Nanobody replacements against an ABM domain-containing protein

The target is an ABM domain-containing protein, or possibly one domain of it: MTISVIANIKAKSDQKETLEALLKSVIEPTLQEEGCLKYELYISENDSSRYFFLEEWRSREDLNIHLASDYIQSLFGNIQSLIESSDIVEIKKI

Its site combines a largely helical stretch, from Arg60 to Phe76, with neighbouring strand residues such as Ile88 and Glu90, mixing charged, polar and hydrophobic side chains.

The binder is a nanobody of 120 residues, which starts as: QVKLQQSGGGLVQPGGSLRLSCAASESVKNVIAMGWYRQAPGNQRELVATINALGYTEYADSVKGRFTISRDNAKNTVYLQMNNLEPGDTAVYYCNLSVLVGGGDRYDYWGQGTQVTVSS

This is the structural model for those sequences.
């Protein structure tokens, strides 16, 4: 059963360009992971400092491996000073 | 080397509650999941509950609604709250810490085991 994830990440007002670059930098490595089925970055049309990842993973284990990887752990560490908030949730279609 | 120190457990009557704790000796990188497994005599070790980096939890069907896994990242500790215990819950409970190592491989750390006995 696939796992869907939405990440909602709000940049601090003068950190948008730096945050966006870091978020983009993990797209290609993530797409190379065998368990990644979808990994797309979006920006809110109504709030230019708010970003969304839409993700789909082959399995929960594949998602957990992704979250444990060095490059994702580094991303989390590097963005903490750049964001106002983040909310990352696993979702399912109802 | 990471050590997992378990505490809690013991003898309890059916319908009772116990809380298990498992503390890692240090903060650990690249954690895939933490969890609890159990093994009754003559059986294979089986999954009880896991929690991932996002806080998502999974439970064996036999314990859903009765057991709750949680963690305290500041203390490097994972907990298992076991309510409404049944004789079928009698087992040795093992804490597990699964990590990602070089080359994309996984490695499992295990605690020493804690006996839980449910009997009248």
């Amino acid at each position: 059963m696939t796992i869907s994830v939405i990440a909602n990440i709000k940049a601090k007002s003068d950190q948008k360009e730096t945050l966006e670059a870091l978020l983009k930098s993990v797209i290609e490595p993530t797409l190379q992971e065998e368990g990644c089925l979808k990994y797309e970055l979006y920006i809110s049309e109504n709030d230019s400092s708010r970003y969304f990842f839409l993700e789909e993973w082959r399995s929960r284990e594949d998602l957990n491996i992704h979250l444990a990887s060095d490059y994702i752990q580094s991303l989390f560490g590097n963005i903490q000073s750049l964001i106002e908030s983040s909310d990352i949730v696993e979702i399912k279609k109802i | 080397q990471v050590k997992l120190q378990q505490s809690g457990g013991g003898l309890v009557q059916p319908g009772g509650s116990l809380r298990l704790s498992c503390a890692a000796s240090e903060s650990v990188k690249n954690v895939i999941a933490m969890g609890w497994y159990r093994q009754a005599p003559g059986n294979q070790r089986e999954l009880v509950a896991t929690i991932n980096a996002l806080g998502y939890t999974e439970y064996a069907d036999s314990v859903k609604g009765r057991f709750t896994i949680s963690r305290d990242n500041a203390k490097n500790t994972v907990y298992l709250q076991m309510n409404n215990l049944e004789p079928g819950d009698t087992a040795v409970y093992y804490c597990n810490l699964s990590v990602l190592v070089g080359g994309g491989d996984r490695y499992d750390y295990w605690g020493q085991g804690t006996q839980v006995t449910v009997s009248s």

Numbering is sequential along each chain, not by an antibody scheme. Binder positions 30 and 32 lie in CDR1, 52 to 58 in CDR2, and 98 to 106 in CDR3. Every structure and binding outcome here is computed, and none is measured. Each mutant is made from, and compared with, the best design so far, called the incumbent. Replacements are always in the binder.

1. Q: Is it correct that Tyr56→Met outperforms the starting design in predicted binding? A: Correct, by a wide margin, and it becomes the incumbent. Tyrosine lies against target Arg60 and Glu90, whereas methionine meets Ile88, and the pose shifts. A flexible, nonpolar chain plausibly settles better on the hydrophobic part of the strand.

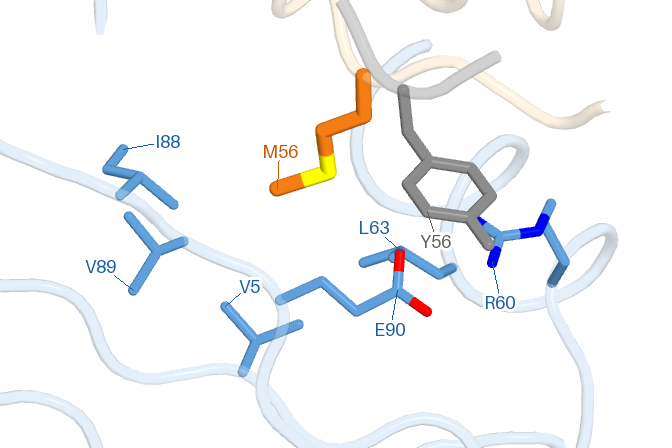
Tyr56→Met near target Arg60, Ile88 and Glu90, with the old side chain gray, the new one orange and target residues blue. The close-ups each come from a single predicted structure, whose polar contacts are dashed; only those that persist from model to model count as bonds in the text.

2. Q: Suppose Gly102→Pro were present. Would predicted binding be poorer? A: No, about as good as before, and the incumbent stays. Neither residue keeps a steady hold on the target, so stiffening CDR3 here seems to matter little.

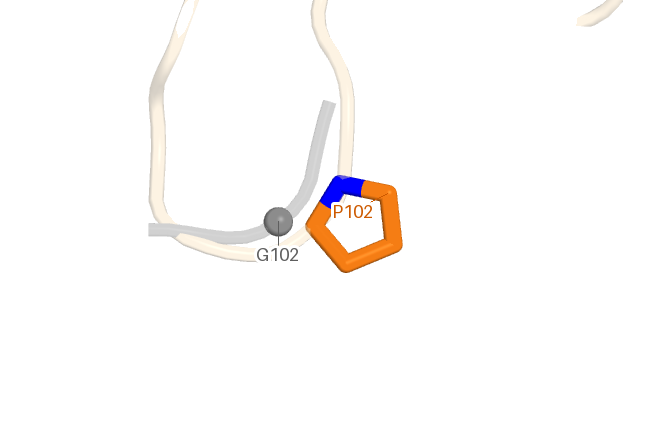
Gly102→Pro, with no target residue close enough to draw.

3. Q: Would swapping the incumbent for Ile32→Leu improve our hit? A: No, a predicted setback. Leucine keeps target Asn64 and Ile65 and adds Ala68, but binder Asn52 stops packing on Asn64 and binder Leu100 leaves Ser69. Moving the side-chain branch may unsettle these neighbours.

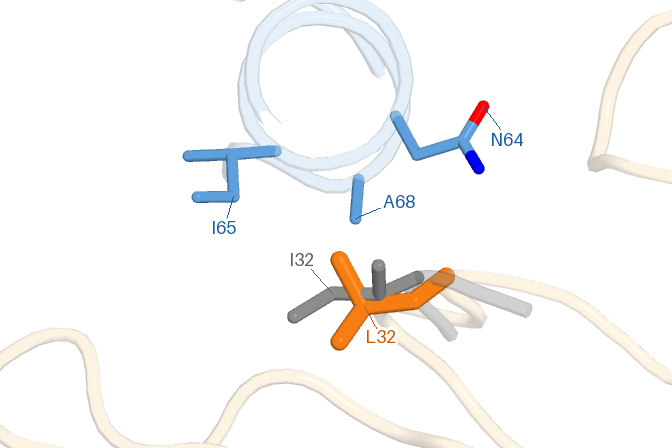
Ile32→Leu beside target Asn64, Ile65 and Ala68.

4. Q: Say whether Asn52→Leu/Thr57→Lys raises predicted binding. A: It doesn't; it lowers it sharply, leaving no reliable pose. Leucine cannot make Asn52's hydrogen bond to target Asn64, and lysine puts positive charge where threonine grazes target Arg60. Either could be responsible.

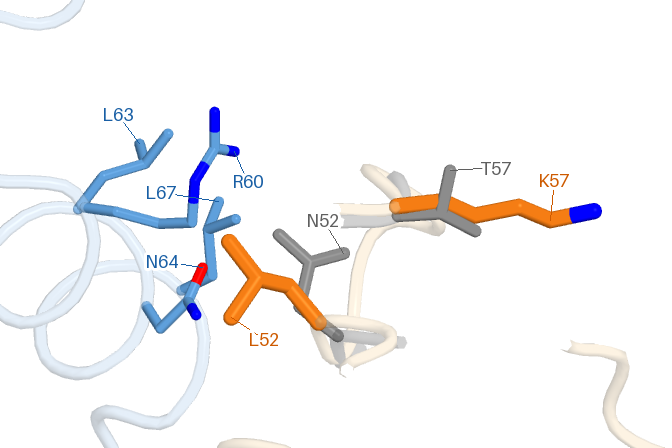
Asn52→Leu/Thr57→Lys laid onto the incumbent's pose, near target Arg60 and Asn64.

5. Q: Is it correct that Leu54→Tyr outperforms the incumbent? A: Incorrect; it is predicted to underperform. Tyrosine retains leucine's partners, target Leu67, Phe76 and Ile88, reaches Val5 and Leu63, and hydrogen-bonds to Glu55. However, binder Met56 trades Ile88 for Leu63, and binder Leu100 loses Ser69. The ring may gain its contacts by displacing a better fit.

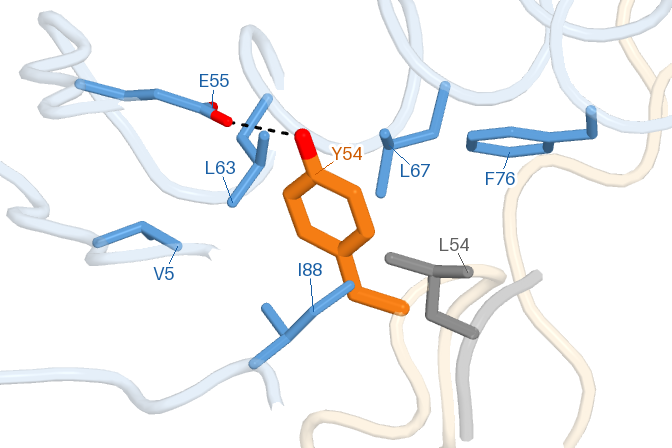
Leu54→Tyr among target Glu55, Leu67, Phe76 and Ile88.

6. Q: Suppose Asn30→Asp/Ile32→Leu were present. Would predicted binding be poorer? A: Yes, much poorer. Asn30 hydrogen-bonds to target Asp70 and the Ala68 backbone; aspartate loses both bonds and brings a like charge near Asp70. Leu32 still meets target Asn64 and Ile65. Since Ile32→Leu alone costs less, repulsion and lost bonds probably deepen the drop.

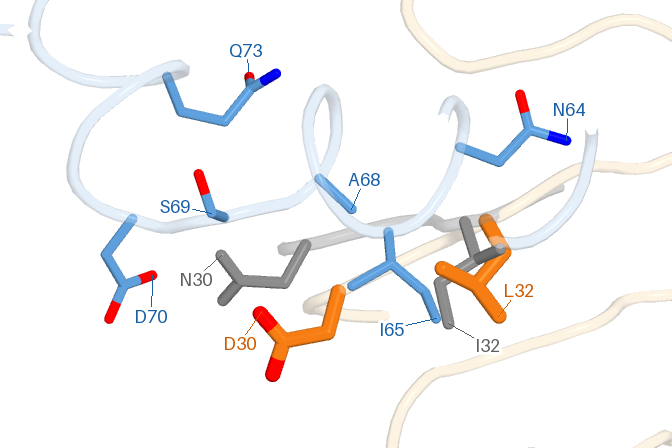
Asn30→Asp/Ile32→Leu beside target Asn64, Ile65, Ala68 and Asp70.

7. Q: Would swapping the incumbent for Ala53→Val/Ser98→Ala improve our hit? A: Yes, a predicted improvement, and both replacements join Met56 in the new incumbent. Ala53 brushes target Gln73, and valine brushes Leu67 as well. Position 98 has no lasting target contact either way. These faint contacts do not explain the gain, and neither replacement can be credited alone.

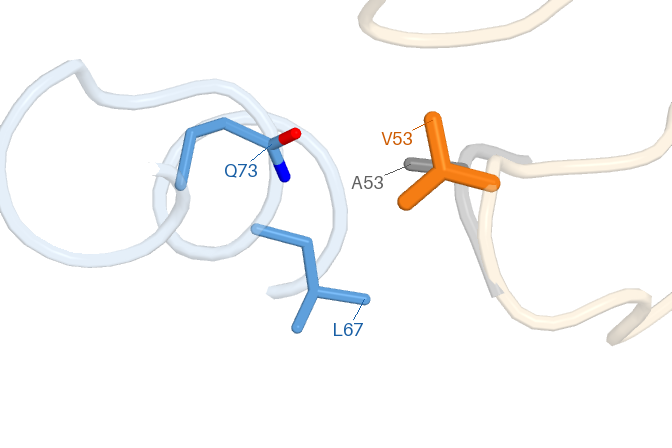
Ala53→Val near target Leu67 and Gln73.

8. Q: Say whether Asn30→Lys/Glu58→Trp raises predicted binding. A: It doesn't; it lowers it. Lysine exchanges Asn30's two hydrogen bonds for a salt bridge with target Asp70. Tryptophan still rests on target Arg60 but gives up Glu58's salt bridge to it. The new charge pair apparently fails to cover the combined losses.

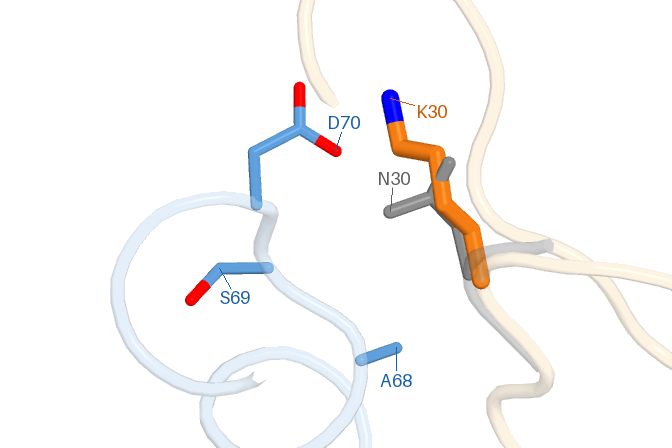
Asn30→Lys beside target Ala68, Ser69 and Asp70.

9. Q: Is it correct that Leu54→Asp/Glu58→Gln outperforms the incumbent? A: Incorrect; it is predicted to fall far behind, with no dependable pose. Aspartate puts a charge where leucine nestles among target Leu67, Phe76 and Ile88, while glutamine removes the charge paired with target Arg60. Both look costly, but their shares are unknown.

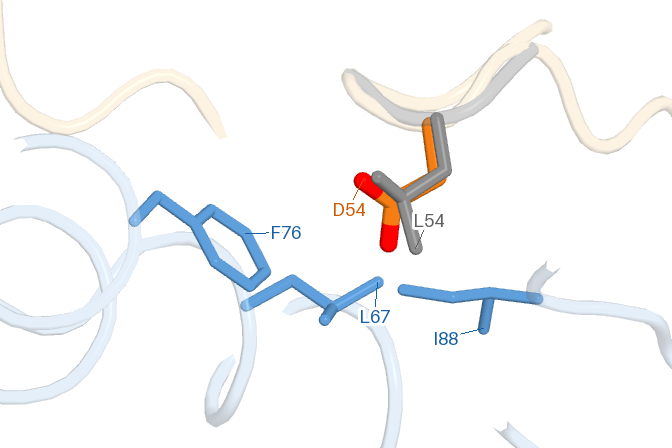
Leu54→Asp laid onto the incumbent's pose, near target Leu67, Phe76 and Ile88.

10. Q: Suppose Asn52→Phe/Leu100→Gly were present. Would predicted binding be poorer? A: Yes, far poorer, and the binder's placement becomes uncertain. Phenylalanine cannot hydrogen-bond to target Asn64, and glycine removes the side chain covering target Ile65, Ala68 and Ser69. The two effects cannot be separated.

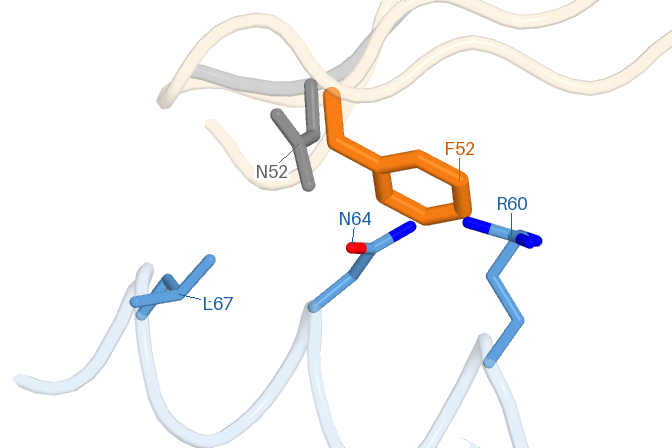
Asn52→Phe laid onto the incumbent's pose, near target Arg60, Asn64 and Leu67.

11. Q: Would swapping the incumbent for Leu100→Pro improve our hit? A: No, a modelled setback. Of leucine's three target partners, proline keeps only Ala68. Its short ring probably cannot span the patch from Ile65 to Ser69.

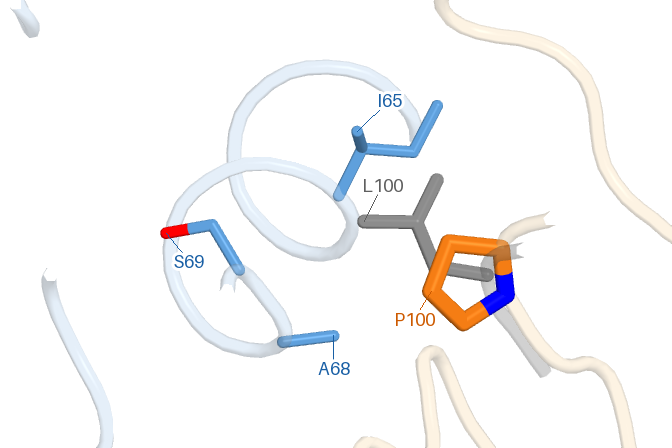
Leu100→Pro beside target Ile65, Ala68 and Ser69.

12. Q: Say whether Ile32→Asp raises predicted binding. A: It doesn't; it lowers it greatly, and no convincing pose emerges. Isoleucine presses against target Asn64 and Ile65. A carboxylate there would lose that nonpolar packing and likely pay a price for shedding water.

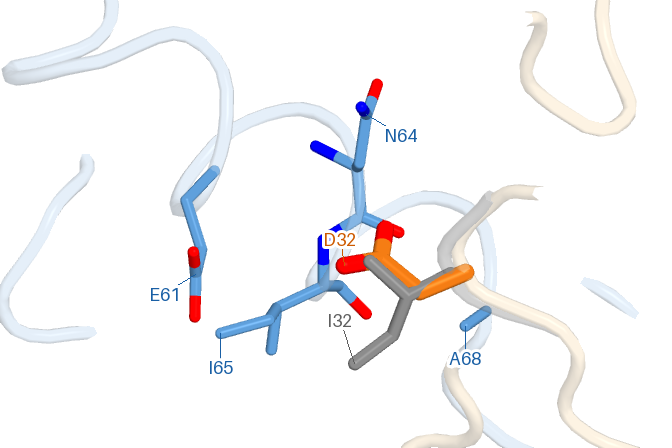
Ile32→Asp laid onto the incumbent's pose, near target Glu61, Asn64 and Ile65.

13. Q: Is it correct that Leu100→Ile outperforms the incumbent? A: Incorrect; it is expected to underperform. Isoleucine holds target Ile65 and Ala68 but misses Ser69, although binder Met56 picks up Val89. The two isomers are similarly hydrophobic, so shape seems to matter here.

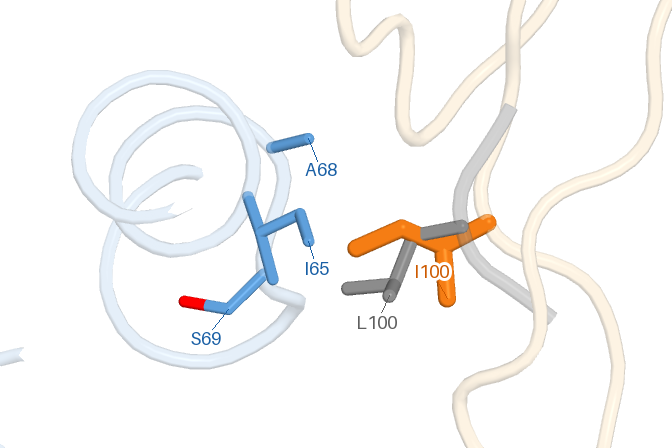
Leu100→Ile beside target Ile65, Ala68 and Ser69.

14. Q: Suppose Val53→Ala/Leu54→Phe were present. Would predicted binding be poorer? A: Yes, poorer. Position 53 still only skims target Leu67 and Gln73. Phenylalanine adds target Ile72 to leucine's partners, while binder Met56 moves from Val5 to Leu63 and Glu90. As with tyrosine, a ring may crowd its neighbour, though undoing Val53 could also contribute.

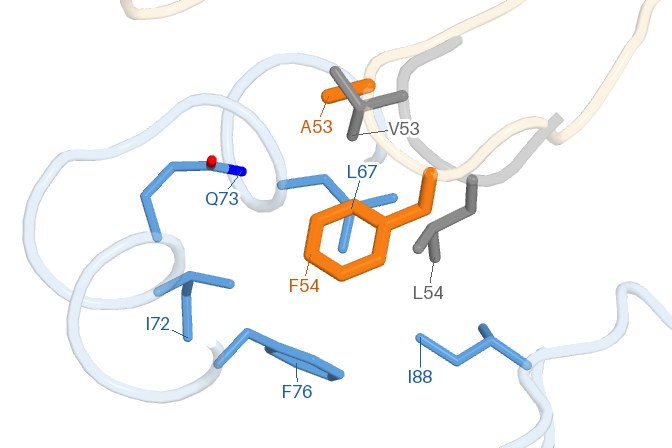
Val53→Ala/Leu54→Phe among target Leu67, Ile72, Gln73, Phe76 and Ile88.

15. Q: Would swapping the incumbent for Ile32→Leu/Arg106→Glu improve our hit? A: No, a large predicted setback, without a trustworthy pose. Arg106 forms a salt bridge with target Glu61, which glutamate would repel. That likely compounds the cost of leucine against target Asn64 and Ile65, seen alone in mutant 3.

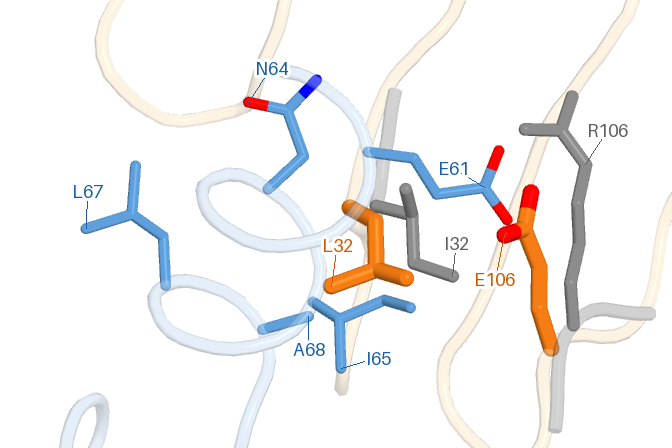
Ile32→Leu/Arg106→Glu laid onto the incumbent's pose, near target Glu61, Asn64 and Ile65.

16. Q: Say whether Leu100→Phe raises predicted binding. A: It doesn't; it lowers it steeply. The ring touches target Ile65 and Ser69 but loses Ala68 between them. A broad, flat group seems to follow this surface less well than leucine does.

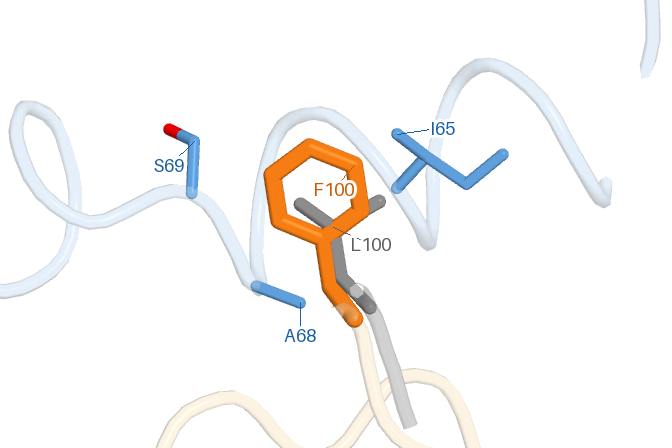
Leu100→Phe beside target Ile65, Ala68 and Ser69.

17. Q: Is it correct that Ile32→Ser outperforms the incumbent? A: Incorrect; it is predicted to do much worse. Serine keeps target Asn64 but loses Ile65, and binder Leu100 slips off Ser69. A small polar side chain probably leaves this spot underfilled.

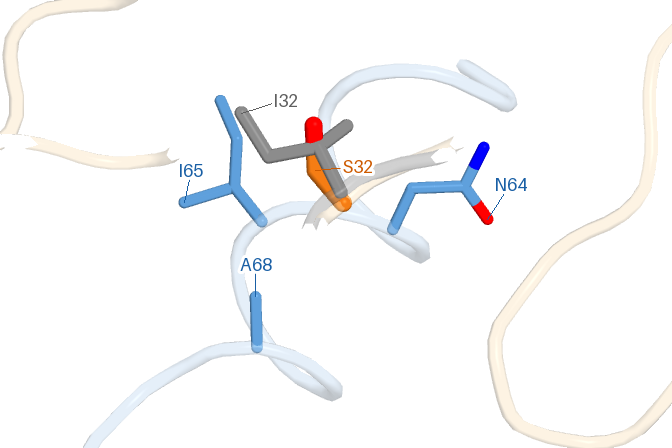
Ile32→Ser beside target Asn64, Ile65 and Ala68.

18. Q: Suppose Arg106→Ser were present. Would predicted binding be poorer? A: Yes, far poorer, with no well-defined pose. Serine has neither the reach nor the charge to pair with target Glu61. As the only change, it suggests that this salt bridge helps anchor the binder.

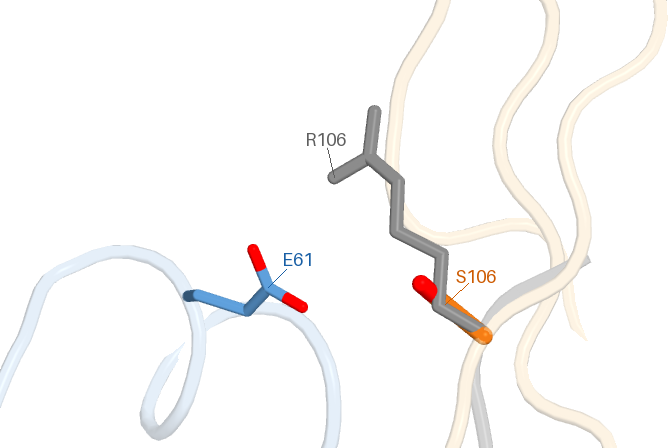
Arg106→Ser laid onto the incumbent's pose, near target Glu61.

19. Q: Would swapping the incumbent for Ile32→Phe/Gly104→Ile improve our hit? A: No, a severe predicted setback that leaves the pose unresolved. Phenylalanine may be too bulky for isoleucine's place against target Asn64 and Ile65. Gly104 makes no steady target contact, but isoleucine could restrict the loop, so the cause remains open.

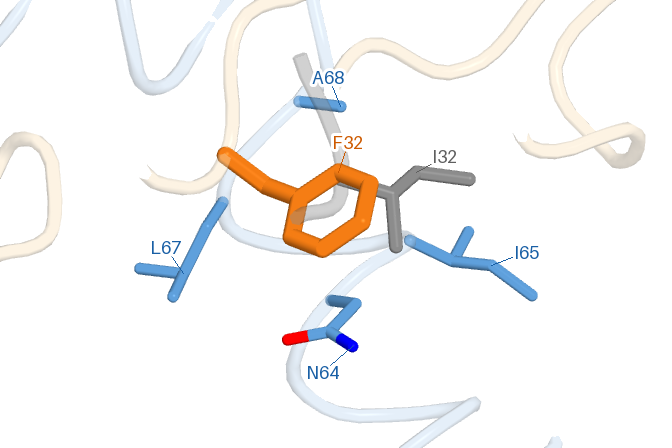
Ile32→Phe near target Asn64, Ile65, Leu67 and Ala68.

The best design is mutant 7, carrying Ala53→Val/Tyr56→Met/Ser98→Ala. It has a confidently modelled interface and is predicted to bind far better than the start: QVKLQQSGGGLVQPGGSLRLSCAASESVKNVIAMGWYRQAPGNQRELVATINVLGMTEYADSVKGRFTISRDNAKNTVYLQMNNLEPGDTAVYYCNLAVLVGGGDRYDYWGQGTQVTVSS

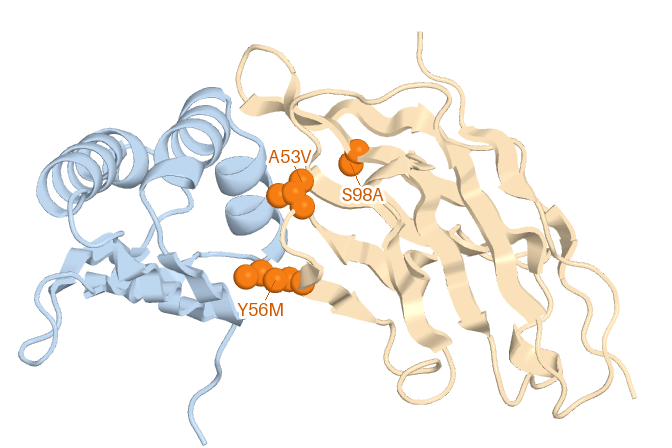
The final complex, with the target pale blue, the binder pale orange and side chains that differ from the start as orange spheres.

What does this target want from a binder? The predictions favor nonpolar side chains of closely matched shape: Ile32 against target Asn64 and Ile65, Leu100 across Ile65, Ala68 and Ser69, and Leu54 among Leu67, Phe76 and Ile88. They prefer flexible methionine to tyrosine at binder position 56, where it ends up against target Val5. Val53 and Ala98 are favored as a pair.

Around that packing, the predictions favor keeping the polar partners. Binder Arg106 pairs with target Glu61, Glu58 pairs with Arg60, Asn52 hydrogen-bonds to Asn64, and Asn30 to Asp70 and the Ala68 backbone. The evidence is clearest for Arg106, since the other three change only alongside a second replacement.

The predictions weigh against like charges facing target Glu61 or Asp70, charged or small polar groups at the packing positions, aromatic rings at binder positions 54 and 100, and even isomer swaps at 32 and 100. Extra contacts at one position are no sure gain when its neighbours lose theirs.